# An antibody Fv against a Bacteroidota stress responsive protein

Let's begin with an arginine. It sits on a helix of our target, a stress responsive protein from Bacteroidota, offering a long stalk to pack against and a charged tip to pair with. The site runs along this helical face and onto neighbouring strands.

The target sequence: MIRHIVMFKLKQEYSAEEKAKYAAEIKEKLVMLPAKIPVIKKYEVGLDVLQTDRSYDIVLIAEFEDIKALDKYTVHPDHQEAVVLIRKHRNEIAVLDYKF

The starting Fv: VH: DVQLQESGPSLVKPSQTLSLTCSVTGDFFWDDFWSWIRKFPGNRLEYMGYVLYSGGEEYNPSLKSRISITRDTSKNQYYLDLNSVTTEDTATYYCANQLSYYWGQGTLVTVSA VL: DIVLTQSPATLSVTPGNSVSLSCRASQSVGTHLHWYQQKSHESPRLLIKAANTRASGIPSRFSGSGSGTDFTLSINSVETEDFGMYFCQQLYDLLYTFGGGTKLEIK

Backbone model:
């Protein structure tokens, strides 16, 4: 099993109101993916609640059978649409993939 | 923003390996396809294949026996190796990322004795 | 493989007239169909993404339509700068393919 963890920071020029709007829009797009992408075993999207200097804004936690399943998710057209939306608003990304 | 630049030889002899480098300036996105595409004389485009940041790859079946696409994330580079070239491999070679629609300038590779 | 068939192969037009270019997919690609323009000695230029969305900086005379298997690129009031090659590309299946192209040339 592979656990895929991604965190995004939204553009720093966004107001708190804009960040909340775009984070919700991104979450809505992402949570639709499990129904469309069969290789997803588990999928969780969270929005940050503390909003400190060290906080990211959005986290995605997903599970896949193996790296090949992760690659199928990565290239899936519905995931590609979510990536386009995320790239429009994100300033930073951090990624961790591990076996369990 | 991302900029892509192809580098490598412009002339390769038949039966040799064509080796090209794509240098990526800016973000080497983990969630994009790092592709090689070529344009033949006569303006036909052929998608050759891609490599993912993970190292996962897919190739055009017509090339699968002769092609390798690899990457080095520490150098922000990815590579094309095309073995056993013939004059039919003469083309302009482009590196491109697909989801952000950035293309390199292209490099003409001529395969000739 | 998803095969993209573009028609016509060559289209001759007088500047000022409008044209439509066709791209037909061998199986459904949803809306994951993109249009490129390529002039001699240049890299391909994205015109339309996701069947109907103009890329940044593309004049409003370009528009795209269709879904599934049948797609159209329309150019209203063709200008002399529009002559060149036009390609469709699908980004739906793992092996992303191009159409054979349509050459737009002056009549």
């Amino acid at each position: 099993m592979i656990r895929h963890i991604v965190m995004f920071k939204l553009k720093q020029e966004y107001s708190a109101e804009e960040k909340a709007k775009y984070a919700a829009e991104i979450k809505e797009k992402l949570v639709m993916l499990p129904a469309k992408i069969p290789v997803i075993k588990k999928y969780e999207v969270g929005l940050d609640v503390l909003q400190t200097d060290r906080s990211y804004d959005i986290v995605l936690i997903a599970e896949f059978e193996d790296i090949k399943a992760l690659d199928k998710y990565t290239v899936h057209p519905d995931h590609q649409e979510a990536v386009v939306l995320i790239r429009k608003h994100r300033n930073e990304i951090a990624v961790l993939d591990y076996k369990f | 923003d991302v900029q892509l630049q192809e580098s490598g030889p412009s002339l390769v002899k038949p039966s040799q390996t064509l080796s090209l480098t794509c240098s990526v300036t800016g973000d080497f996105f983990w969630d994009d396809f790092w592709s090689w595409i070529r344009k033949f004389p006569g303006n036909r485009l052929e998608y050759m294949g891609y490599v993912l940041y993970s190292g996962g790859e897919e190739y055009n079946p017509s090339l699968k026996s002769r092609i390798s696409i690899t990457r080095d994330t520490s150098k922000n580079q990815y590579y094309l190796d095309l073995n056993s070239v013939t004059t039919e491999d003469t083309a302009t070679y482009y590196c491109a990322n697909q989801l952000s629609y950035y293309w390199g300038q292209g490099t003409l590779v001529t395969v000739s004795a | 493989d998803i095969v993209l068939t573009q028609s016509p192969a060559t289209l001759s037009v007088t500047p000022g007239n409008s044209v439509s270019l066709s791209c037909r997919a061998s199986q459904s690609v949803g809306t994951h169909l993109h249009w490129y323009q390529q002039k001699s000695h240049e890299s391909p230029r994205l015109l339309i993404k996701a069947a109907n969305t103009r890329a940044s900086g593309i004049p409003s005379r370009f528009s795209g339509s269709g879904s599934g298997t049948d797609f159209t690129l329309s150019i209203n009031s063709v200008e002399t700068e529009d002559f060149g090659m036009y390609f469709c590309q699908q980004l739906y299946d793992l092996l992303y393919t191009f159409g054979g192209g349509t050459k737009l040339e002056i009549k």

Every structure and binding effect here is a computed estimate, still awaiting experimental confirmation. Numbering is sequential along each chain. Binder residues carry VH or VL, and the others belong to the target, including our arginine, Arg87.

## The helical face

Our first candidate has asparagine in place of VH Phe33, a CDR-H1 residue that packs against Val75 and Gln80. The change is predicted to be tolerated, with no real gain, so the starting design remains the current lead. The asparagine hydrogen-bonds to Gln80 and VH Leu52 picks up Thr74, perhaps offsetting the lost ring.

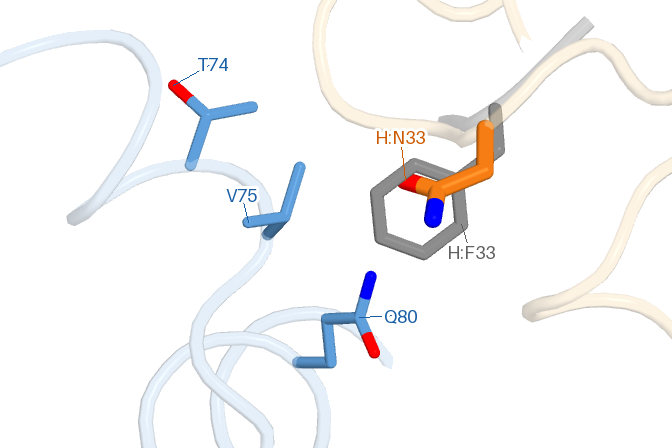
Asparagine in place of VH Phe33 near Thr74, Val75 and Gln80, with the old side chain gray, the new one orange and target residues blue. The close-ups each come from a single predicted structure, whose polar contacts are dashed; a bond that most other predictions lack is treated as absent in the text.

Now take tryptophan in place of VH Asp32, which forms a salt bridge with Arg87, together with glycine in place of VH Leu52, which rests on Asp71 and Val75 from CDR-H2. Computed binding goes down sharply. No reliable pose emerges, and losing either the charge pair or the packing could be responsible.

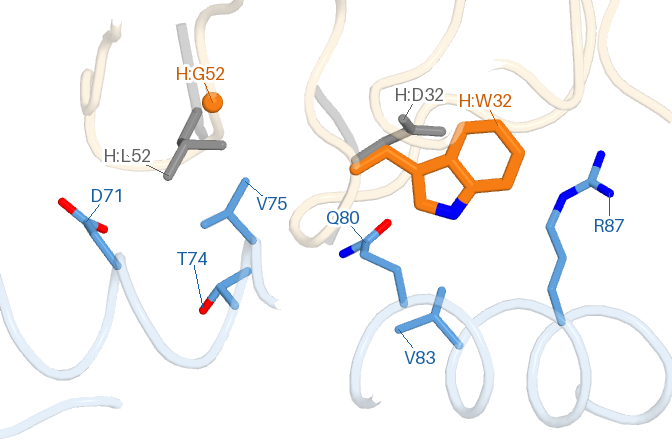
Tryptophan in place of VH Asp32 and glycine in place of VH Leu52, with Asp71, Val75 and Arg87.

Next come valine in place of VH Ser54, a hydrogen-bond partner of Asp71, and arginine in place of VL Tyr96, which bonds to Gln80 from CDR-L3. This candidate ranks far worse. Its placement is uncertain, and we cannot divide the blame.

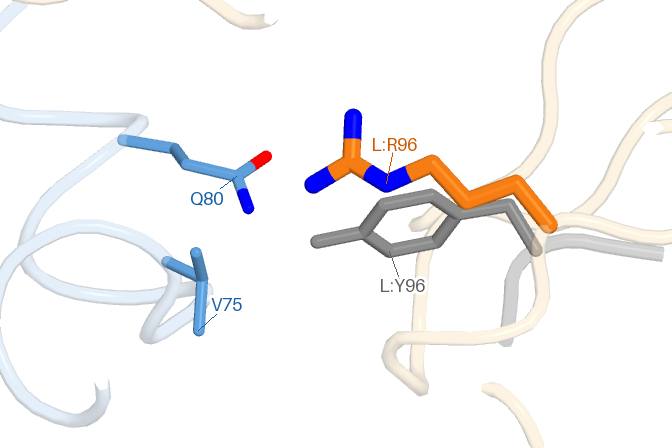
Arginine in place of VL Tyr96, beside Val75 and Gln80.

What about isoleucine alone in place of VH Ser54, that same partner of Asp71? The result is inferior by the score. Again the pose is unresolved, but a branched hydrocarbon plausibly makes a poor neighbour for a carboxylate.

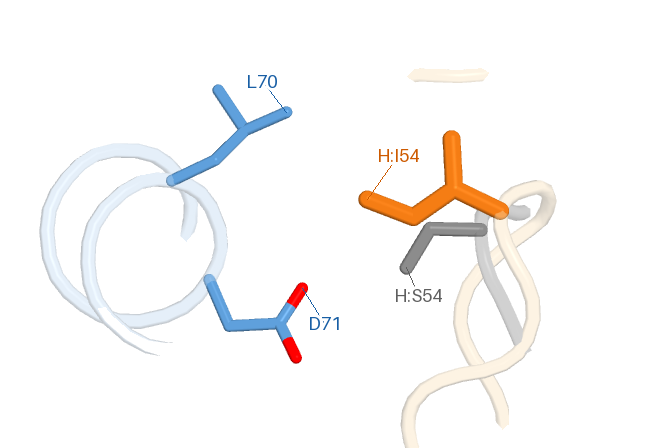
Isoleucine in place of VH Ser54, near Leu70 and Asp71.

We return to VH Leu52, lying against Asp71 and Val75, and put glutamate in its place. The change is predicted to be damaging. Without a dependable pose, we can only suspect that an acid is unwelcome so close to Asp71.

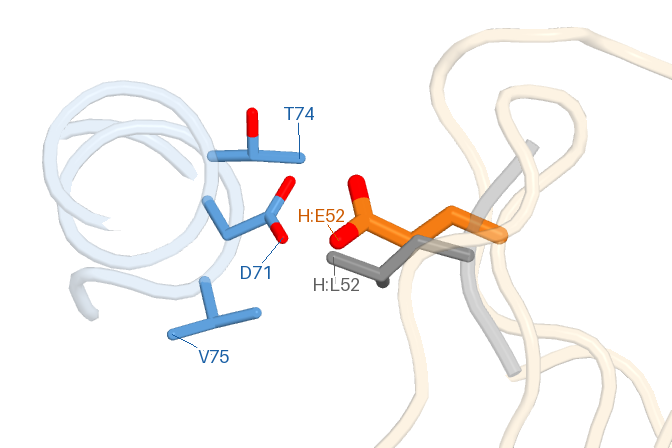
Glutamate in place of VH Leu52, laid onto the earlier pose with Asp71, Thr74 and Val75.

## The strands and the heavy-chain loops

VH Trp30 covers the strand residues His4, Val6, Ile93 and Val95. This candidate puts tyrosine in its place, and arginine in place of VH Ser54, the hydrogen-bond partner of Asp71. It ranks better and becomes the current lead. The tyrosine keeps Val95 and hydrogen-bonds to Asp97. The arginine forms a salt bridge with Asp71, packs along Leu70 and Thr74, and hydrogen-bonds to the latter. A polar partner for Asp71 would fit everything seen at VH position 54, though either change might supply the gain.

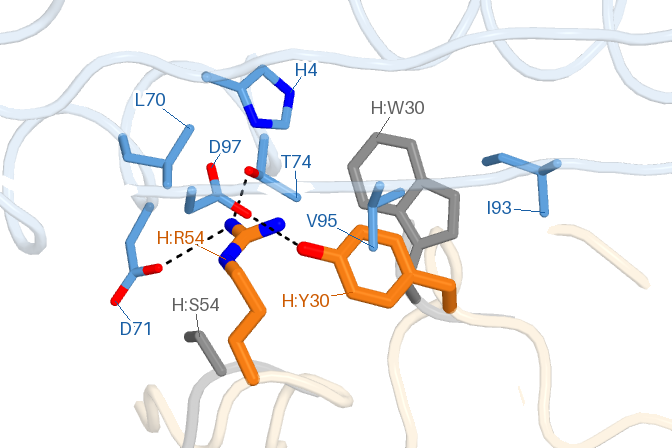
Tyrosine in place of VH Trp30 and arginine in place of VH Ser54, with Leu70, Asp71, Thr74, Val95 and Asp97.

In CDR-H3 we try serine in place of VH Leu99, which leans on Gln80 and Val83. Computed binding goes up, and this becomes the current lead. The serine makes no stable contact, but the backbone of VH Asp31 now bonds to Gln80. Perhaps the smaller side chain lets CDR-H1 settle against the helix.

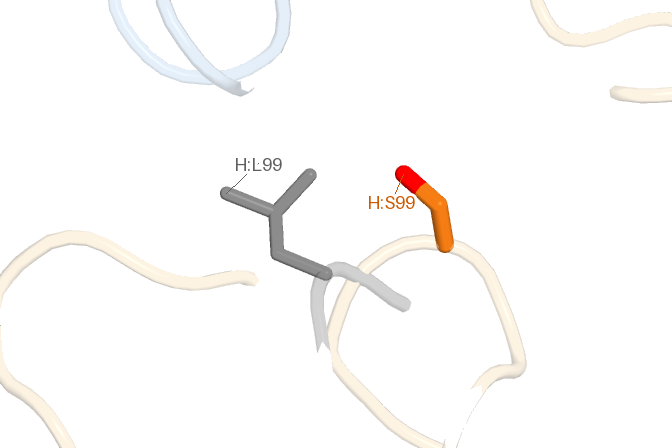
Serine in place of VH Leu99, with the old binder laid onto the new pose and no target residue near enough to draw.

Back in CDR-H2, consider isoleucine in place of VH Leu52, now packed against Asp71 and Thr74, with phenylalanine in place of VH Gly56, which only grazes Asp71. The pair is far inferior by the score. The ring reaches Asp71, but the isoleucine scarcely meets the helix, and VH Asp31 loses its salt bridge to Arg87. Altered branching or added bulk may disturb the loop's fit.

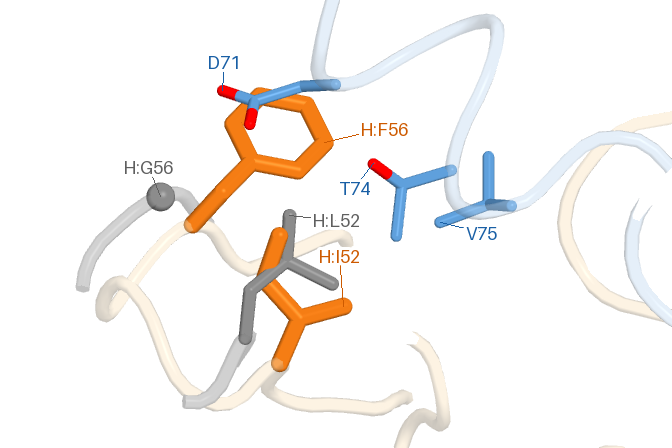
Isoleucine in place of VH Leu52 and phenylalanine in place of VH Gly56, with Asp71, Thr74 and Val75.

The next candidate has isoleucine in place of VH Tyr50, which packs on Val75, and alanine in place of VH Glu58, which pairs with Lys68. It ranks worse. The isoleucine hardly reaches Val75, and the alanine holds no contact. Either loss could outweigh a new salt bridge between VH Asp27 and Arg90.

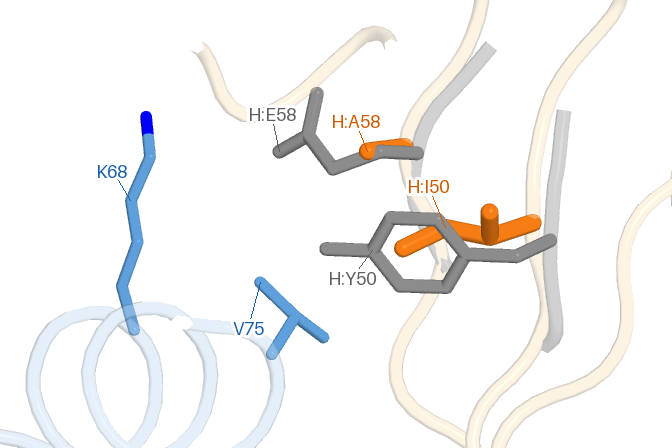
Isoleucine in place of VH Tyr50 and alanine in place of VH Glu58, with Lys68 and Val75.

## Between Val75 and Arg90

Suppose we add just a hydroxyl, with tyrosine in place of VH Phe29, the CDR-H1 ring lying on Arg87. Computed binding goes down. The tyrosine touches Val83, Arg87, Arg90 and Ile93, yet VH Asp31 loses its hold on Val83 and Arg87. The hydroxyl may be awkward to bury here, or may shift the loop.

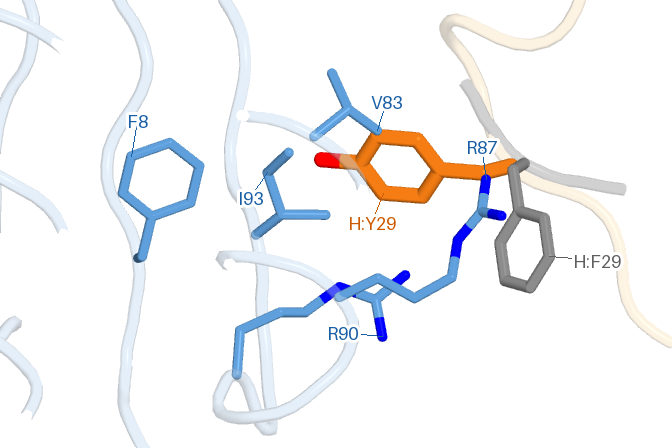
Tyrosine in place of VH Phe29, among Val83, Arg87, Arg90 and Ile93.

On the light chain, we put isoleucine in place of VL Tyr96, which in the current lead bonds to the backbone of Val75. The ranking is essentially unchanged, so the lead stays. The isoleucine has no lasting contact, while VL Leu94 finds Lys72. The tyrosine's hydrogen bond appears dispensable.

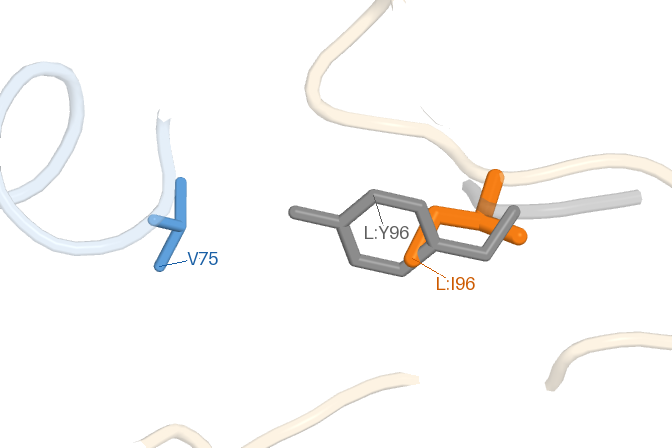
Isoleucine in place of VL Tyr96, shown with Val75.

Now we combine arginine in place of VH Phe33, which contacts Val75 and Gln80, with phenylalanine in place of VL Leu94, another neighbour of Val75. Together they are predicted to be damaging. The arginine keeps only Val75, and the new ring makes no steady contact. Both the earlier asparagine and the original ring engaged Gln80, so that loss may matter, but so may the departure of VL Leu94.

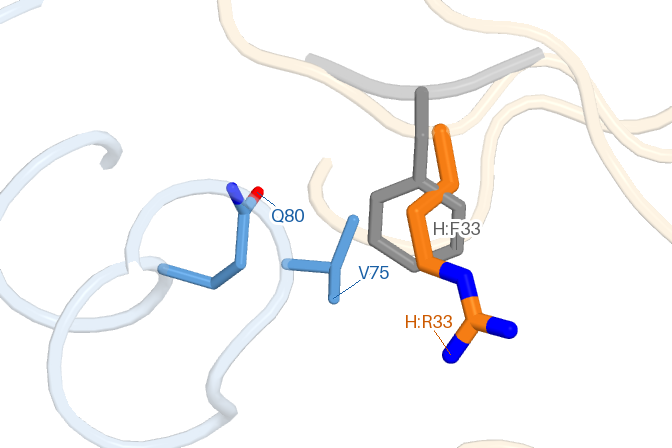
Arginine in place of VH Phe33, with Val75 and Gln80.

## CDR-H1, between helix and strands

VH Asp31 packs on Val83, pairs with Arg87 and bonds to Gln80 through its backbone. We put phenylalanine in its place. The change is predicted to be advantageous, and the candidate becomes the current lead. The backbone bond survives, and the ring nestles among Val6, Val83 and Ile93. VH Phe29 gains Val83 and Arg90, and VH Asp27 pairs with Arg90, although VH Tyr30 loses Asp97. Covering this hydrophobic patch seems worth more than the salt bridge, especially with VH Asp32 still serving Arg87.

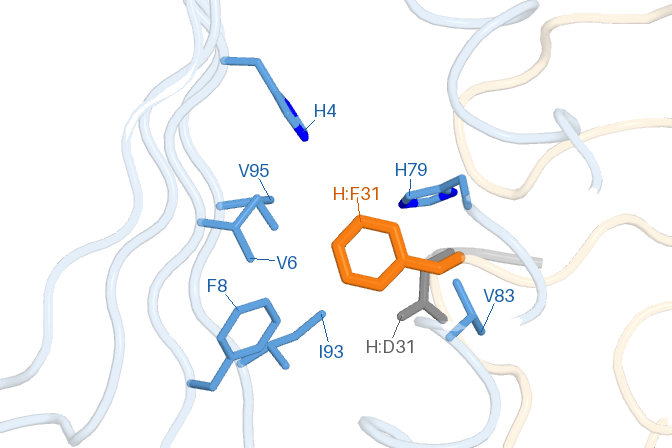
Phenylalanine in place of VH Asp31, with Val6, Phe8, Val83 and Ile93.

Next we try aspartate in place of VH Phe29, now spread over Val83, Arg87 and Arg90, plus serine in place of VH Gly56, which just brushes Asp71. This candidate is inferior by the score. The aspartate pairs with both arginines and the serine bonds to Asp71, but the ring's packing on Val83 and Arg87 disappears, and VH Tyr30 leaves Ile93. The polar gains apparently fail to compensate.

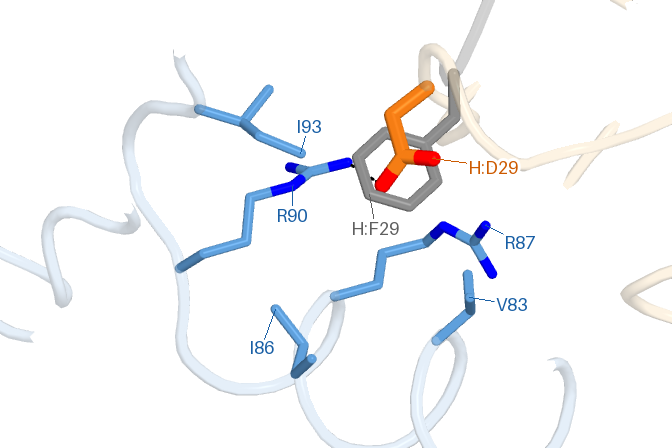
Aspartate in place of VH Phe29, with Val83, Arg87, Arg90 and Ile93.

And aspartate alone in place of VH Phe29, the ring over Val83 and the arginines? It ranks worse than the current lead. The same salt bridges form, and VH Tyr30 again loses Ile93, so the serine is not needed to explain the previous drop. Taken with the tyrosine result, this suggests a preference for a wholly nonpolar ring.

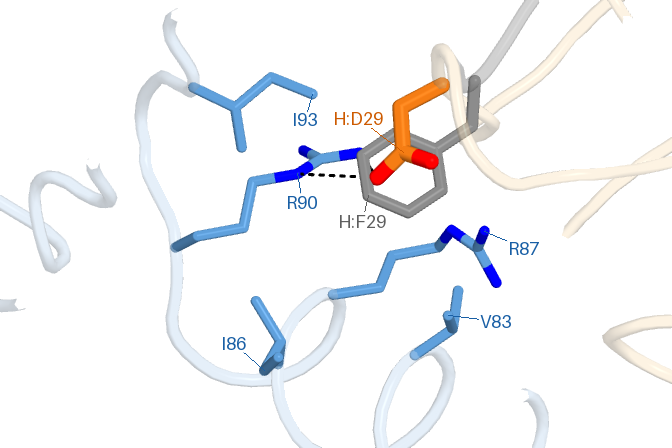
The single change to aspartate in place of VH Phe29, near Val83, Ile86, Arg87 and Arg90.

## The whole interface

The best design carries tyrosine in place of VH Trp30, phenylalanine in place of VH Asp31, arginine in place of VH Ser54 and serine in place of VH Leu99. It ranks far better than the start, and its interface is predicted with confidence.

Its sequence: VH: DVQLQESGPSLVKPSQTLSLTCSVTGDFFYFDFWSWIRKFPGNRLEYMGYVLYRGGEEYNPSLKSRISITRDTSKNQYYLDLNSVTTEDTATYYCANQSSYYWGQGTLVTVSA VL: DIVLTQSPATLSVTPGNSVSLSCRASQSVGTHLHWYQQKSHESPRLLIKAANTRASGIPSRFSGSGSGTDFTLSINSVETEDFGMYFCQQLYDLLYTFGGGTKLEIK

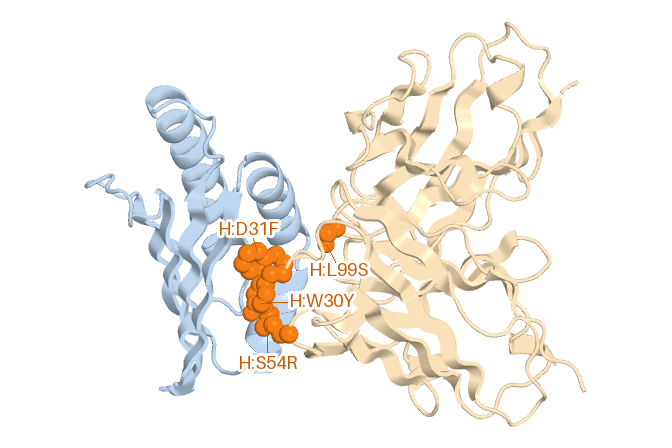
The final complex, with the target pale blue, the binder pale orange and the changed side chains as orange spheres.

So what does this target want? The predictions favor aromatic cover from CDR-H1: VH Phe31 on Val6, Val83 and Ile93, VH Phe29 across Val83 and the arginine stalks, and VH Tyr30 on the strands. In this model, VH Asp32 and VH Asp27 answer the charges of Arg87 and Arg90.

Along the rest of the helical face, they favor VH Leu52 against Asp71 and Thr74, and a small residue at VH position 99, whose serine bonds to Gln80 in the final model. VH Arg54 opposite Asp71, VH Tyr50 on Val75 and VH Glu58 opposite Lys68 look worth keeping, though none was tested in isolation. VH position 33 accepts asparagine and VL position 96 accepts isoleucine, while VL His32 rests on Pro77.

The predictions disfavor branched hydrocarbons at VH position 54, an acid at VH position 52, and a hydroxyl or negative charge on the side chain at VH position 29, even when it brings new contacts.